# Fitting a Minibinder to an ATP-Binding Cassette Domain

How does a small protein cover a surface where oily side chains, exposed backbone and charged groups lie side by side? Burying hydrocarbon is generally favorable, but each polar group stripped of water needs a new partner. That is the problem posed by our target, an ATP-binding cassette domain-containing protein from the Terrabacteria group.

Here is the target: MTDVLVVDSLTRTFRTPAGVVTALRDVSFRVPRGEIVALSGRSGSGKTTLLNCISGLDAPTSGTVVLDGRSVTGLDEAARTILRRDSLAFVFQTFGLLPHLTAAENVGLPLRLHREDPARRDERIAHLLDLVGLDGRGRSRPSELSGGQQQRVAIARALAGSPRLLIADEPTGQLDAATGAAILELIRSVVHAEGATALIATHDASVQASADRVLRISEGALAPRGRHAGPAPSTDDPSTDAASTDAAPPPPV

And here is our starting 66-residue minibinder: MKDRIRELIRQGEELFEYMDDDSRERFLVLKAAFNTGKADKPLQLTIMKTAEIVLLAAKEVKRARQ

Predicted starting complex, target first:
Amino acid sequence: MTDVLVVDSLTRTFRTPAGVVTALRDVSFRVPRGEIVALSGRSGSGKTTLLNCISGLDAPTSGTVVLDGRSVTGLDEAARTILRRDSLAFVFQTFGLLPHLTAAENVGLPLRLHREDPARRDERIAHLLDLVGLDGRGRSRPSELSGGQQQRVAIARALAGSPRLLIADEPTGQLDAATGAAILELIRSVVHAEGATALIATHDASVQASADRVLRISEGALAPRGRHAGPAPSTDDPSTDAASTDAAPPPPV
Amino acid sequence: MKDRIRELIRQGEELFEYMDDDSRERFLVLKAAFNTGKADKPLQLTIMKTAEIVLLAAKEVKRARQ
């Protein structure tokens, strides 16, 4: 079994005028290839801090992150650039689309400019737009698209570079419940279709239907995944230790 | 992240002559988007990744011409 992501003993502290804040406390977990792992927790539980450390956008105080067999922690900026280019893609709550570009132009941003001819790039972009249910909308600008449609563009863009790991940070946070459930199912479908691996940070309960595993984070630390330490009593229900009712902010419209 | 984007933009201005037309268009669009001062973190990350891709291509062209 090959793990795309291995997080080991990851700790992150911040110095503030009011003192030291510990955002992550000894966090360890793995994401196997081809799996969709969800990270569930309340606002302020450490989800975004964890994703920033995994992606190399923030340096952890201690611990290690290994992505596809390569250490992320301690990389210089040149190596981080390669990591972001080749291995990581992001889907965010607020989409991150360049407003002056069409949907097709946004989807094409991760494609390497000098390695493929324009016709092959156009074919890849058209395929991805069709995959996310936006066939025929490639010339639309973000301002002409609903929030769900903008997120579909962002998902297509994320897949365009064939990433080893898709990181989604509250991908339904700006969407109503029905649209959000559809987006989570779309992520599951396209990640599997493209042979990708995903880590989804969200408080949206419908992610449980789309994820292979759910990890719960509270106050910067992972809760046990419904397991008991030591031998289990004969009738214990391991499911009660995880995924308490932590909620991220309501989804925007 | 904003300091990183500012540095990438500065480098792109120095490497502009090594960009093809597609790269130049992307560079000018990302620069304009950043310079509004209104890009949120997701857009800033898009800007940063796009700049990194454009600069890689431009540096490879520069190296090949030397």

Every structure and binding effect we discuss is computed, and none is measured. Each step makes one swap in the template, the best binder so far.

## 1. P42N

We begin in the binder's third helix, where Pro42 rests against target Phe92 and Thr94. Swapping in asparagine brings a large predicted loss. The variant cannot be placed reliably on the target, so we have no contacts to explain why.

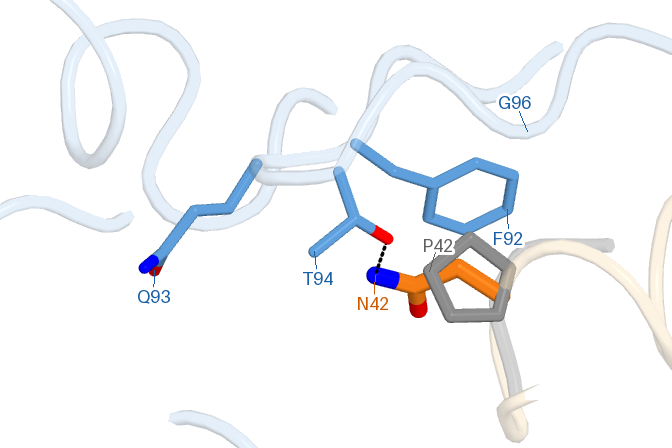
P42N, with the old side chain in gray, the new in orange, and target Phe92, Gln93, Thr94 and Gly96 in blue. These views use one predicted model apiece and draw its polar contacts as dashes; the description keeps to bonds found in a majority of the models.

## 2. P42D

The same proline, against target Phe92 and Thr94, now becomes aspartate. Predicted binding is improved, and this becomes the template. Asp42 keeps the Phe92 contact and hydrogen-bonds to the backbone of target Gln93 and Thr94, and to the Thr94 side chain. Asparagine has nearly the same shape, so the difference probably lies in the carboxylate, a strong hydrogen-bond acceptor through both oxygens.

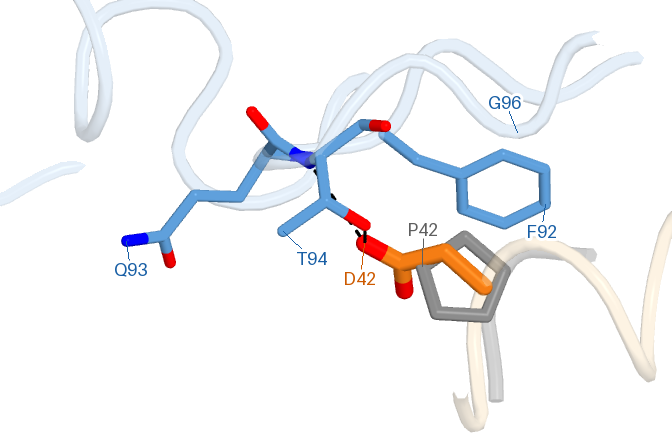
P42D beside target Phe92, Gln93 and Thr94.

## 3. D40E

Nearby, the binder's loop residue Asp40 hydrogen-bonds to target Thr94. With glutamate there, the design scores far below the template. No trustworthy bound arrangement emerges. Since the charge is the same, the extra methylene may misplace the carboxylate.

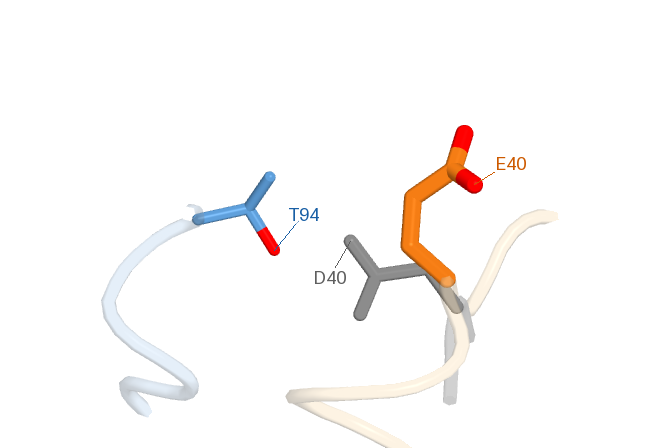
D40E beside target Thr94.

## 4. E52S

Glu52, in the binder's third helix, touches target Thr81 and forms a salt bridge with Arg84, but lies near the target's negative Glu77. With serine, predicted binding is essentially unchanged, so glutamate stays. Ser52 only grazes Thr81, and the binder resettles, trading salt bridges elsewhere. Losing an attraction and a repulsion together may roughly cancel.

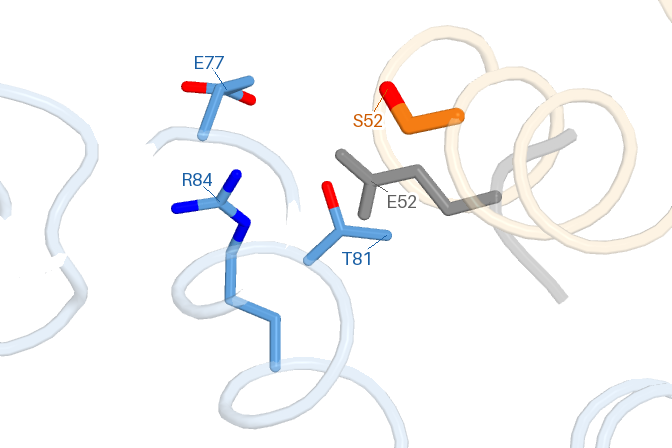
E52S with target Glu77, Thr81 and Arg84.

## 5. A57K

Further along that helix, Ala57 sits against target His114. Lysine here is predicted to weaken binding greatly. It makes only glancing contact with target Leu113, so a long, charged chain seems unable to reproduce the methyl group's close fit.

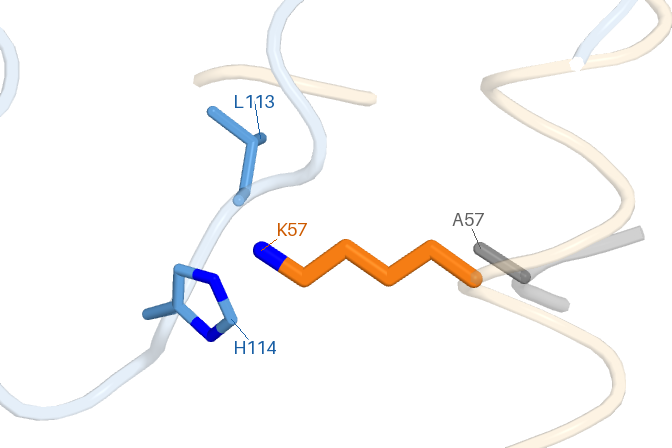
A57K near target Leu113 and His114.

## 6. K49I

Lys49, midway along the binder's third helix, touches target Phe90 and hydrogen-bonds to the backbone of Arg84 and Leu88. The isoleucine variant scores above the template and replaces it. Ile49 lies against target Arg84 and Phe90. The binder also moves, bringing its second helix to target Arg112 while its own Arg4 loses contacts. Hydrocarbon is probably cheaper to bury here than a charge, though the repositioning may contribute.

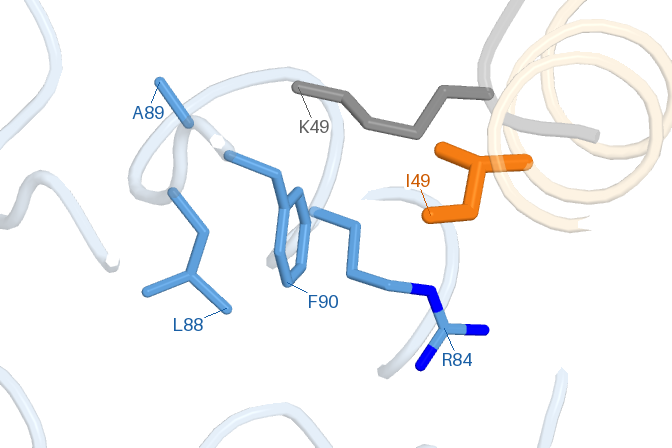
K49I among target Arg84, Leu88 and Phe90.

## 7. L45K

One turn away, binder Leu45 touches target Phe92. Lysine scores about level with the template, and we keep leucine. Lys45 holds the Phe92 contact and adds a hydrogen bond to target Asn52, which perhaps just repays the cost of partly dehydrating its charge.

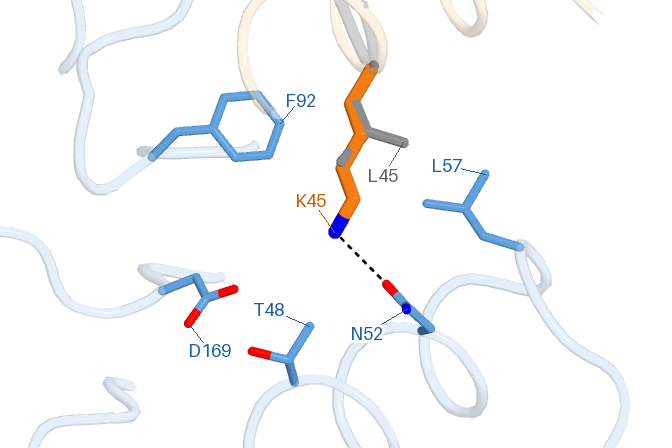
L45K with target Asn52, Leu57 and Phe92.

## 8. A32L

In the binder's second helix, Ala32 scarcely reaches target His100. Leucine yields no clear predicted gain or loss and is not carried forward. It does meet His100 more fully, but added contact there apparently counts for little.

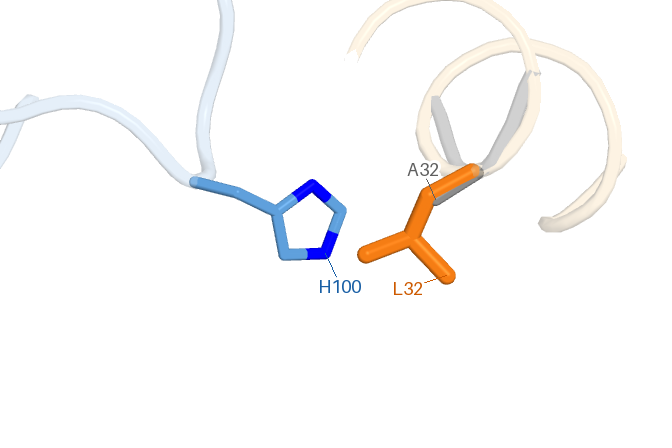
A32L beside target His100.

## 9. V54W

Binder Val54, in the third helix, just brushes target Leu113. With tryptophan, predicted binding is reduced. The ring reaches target Leu109 and Leu113, but binder Arg26 loses contact with Leu109, and binder Leu43 with target Pro99. The bulk seems to disturb the surrounding fit.

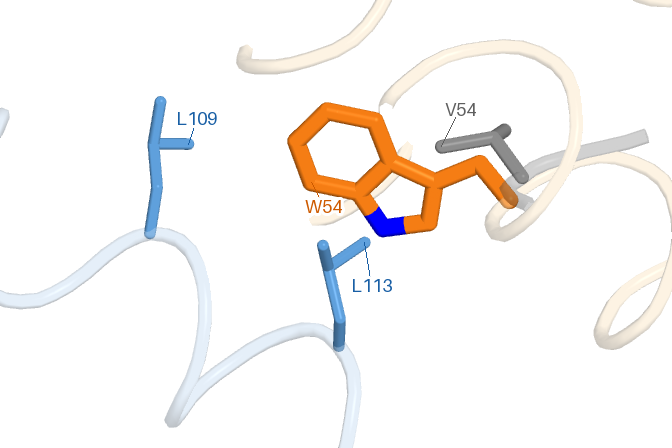
V54W with target Leu109 and Leu113.

## 10. I53T

Next door, binder Ile53 nestles among target Thr81, Arg85 and Leu113. Threonine gives a predicted loss. Of those partners it keeps only Arg85, suggesting that a smaller, more polar side chain underfills the space.

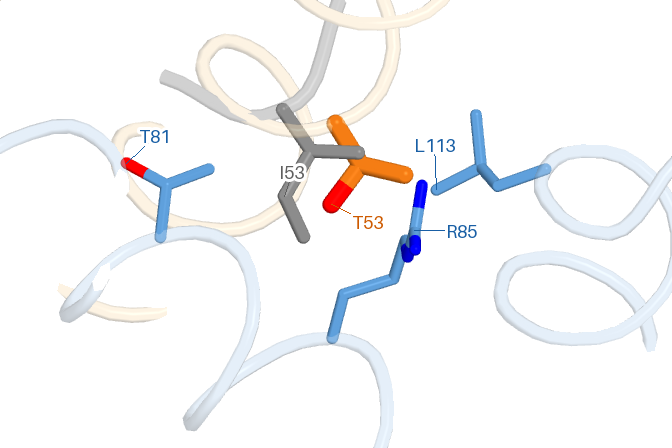
I53T among target Thr81, Arg85 and Leu113.

## 11. D42F

We return to binder Asp42, which touches target Phe92 and hydrogen-bonds to Gln93 and Thr94. Phenylalanine scores far below the template. The binder docks differently, with the ring against target Ala89, Phe90, Phe92, Pro110, Arg157 and Ala158. All that packing apparently cannot offset the lost hydrogen bonds and the rearranged second-helix contacts.

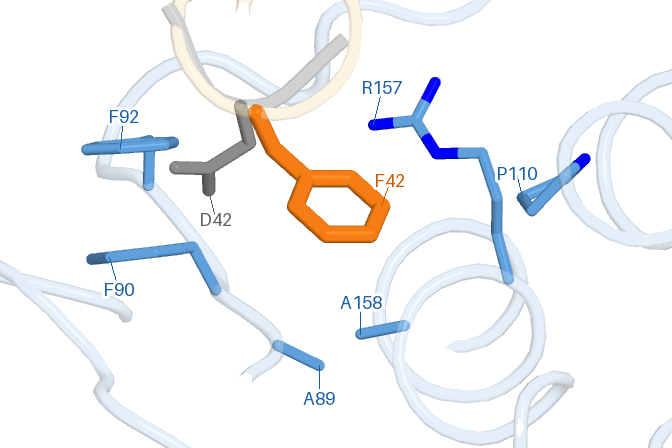
D42F, with the old binder overlaid on the new pose, near target Phe90, Phe92, Pro110 and Arg157.

## 12. L45Y

Binder Leu45, still against target Phe92, now becomes tyrosine. This swap is predicted to weaken binding. Tyr45 adds contacts with target Leu57 and Phe90, while binder Ile49 loses Phe90 and other packing slips. Flexible lysine is tolerated here, so the rigid ring may be crowding its neighbors.

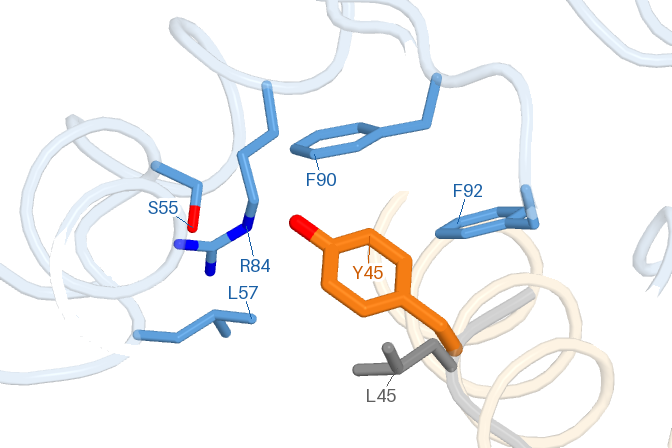
L45Y with target Leu57, Phe90 and Phe92.

## 13. R26I

Arg26, in the binder's second helix, lies against target Leu109 and Arg112, putting two positive charges close together. Isoleucine produces a predicted gain and joins the template. Ile26 keeps both contacts, and binder Val29 gains one with target Leu98. The likely benefit is retaining the packing without the repulsion.

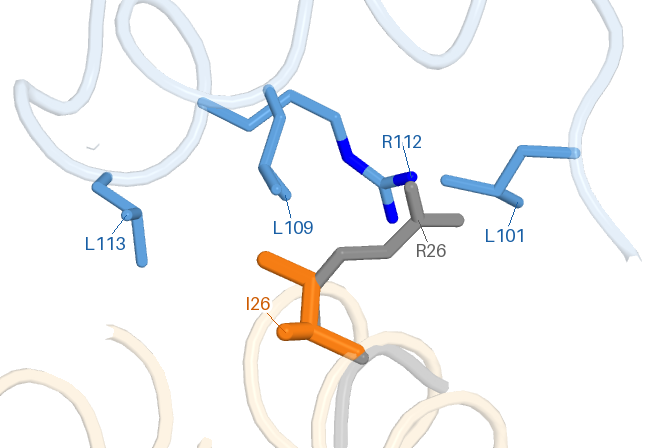
R26I beside target Leu109 and Arg112.

## 14. E25F

Its neighbor Glu25 forms a salt bridge with target Arg112. Phenylalanine leaves predicted binding about the same, and the template stands. The ring leans on target Leu101 and Arg112, while binder Thr46 loses contact with target Leu98. New packing may balance what is given up.

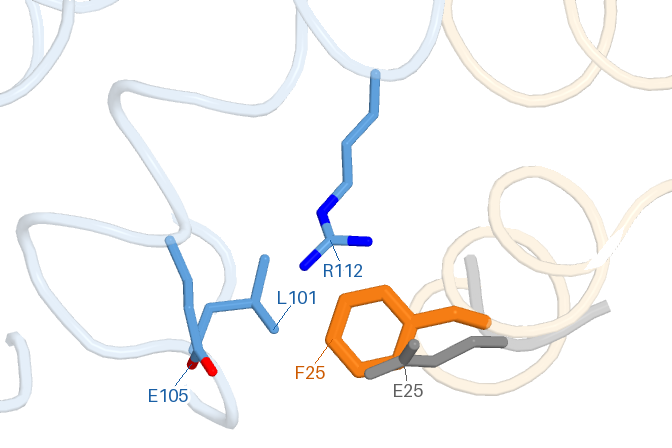
E25F with target Leu101, Glu105 and Arg112.

## 15. E25Q

Binder Glu25, paired with target Arg112, now becomes glutamine. The variant scores on a par with the template, so glutamate remains. Gln25 hydrogen-bonds to Arg112. Together with phenylalanine, this suggests that the salt bridge is replaceable.

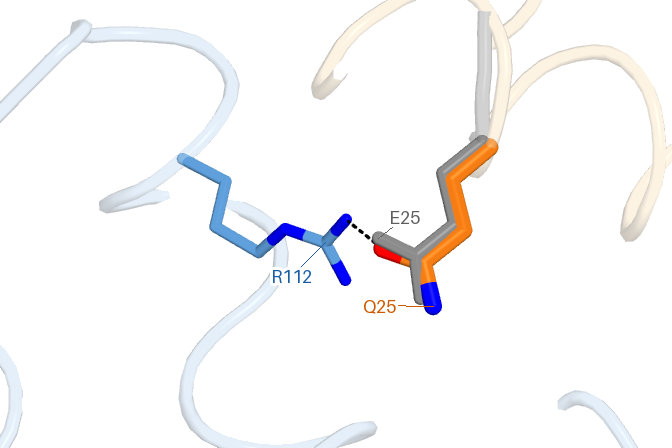
E25Q beside target Arg112.

## What this target wants

The best design carries P42D, K49I and R26I. It scores far above the start, and its interface is predicted with confidence.

Here is its sequence: MKDRIRELIRQGEELFEYMDDDSREIFLVLKAAFNTGKADKDLQLTIMITAEIVLLAAKEVKRARQ

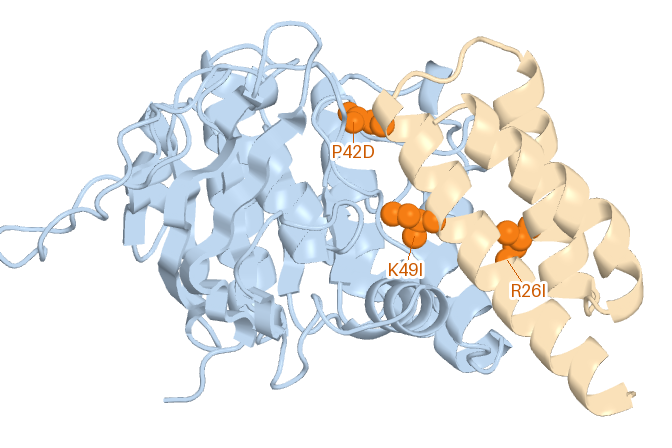
The final complex, with the target in pale blue, the binder in pale orange, and side chains that differ from the start as orange spheres.

The predictions favor short carboxylates at binder positions 40 and 42, hydrogen-bonded to the target loop around Thr94. They favor branched hydrocarbon at 26, 49 and 53, where isoleucines meet target leucines, Phe90 and the flanks of arginines. Binder Val29, Leu30, Leu43 and Thr46 surround target Leu98, while binder Asp20 and Asp22 pair with target arginines, though no swap tests these positions.

Binder positions 25, 32 and 52 tolerate the alternatives tried, and 45 accepts leucine or lysine. The predictions argue against a longer acid at 40, asparagine or phenylalanine at 42, large rings at 45 or 54, a small polar residue at 53, and positive charge at 26, 49 or 57.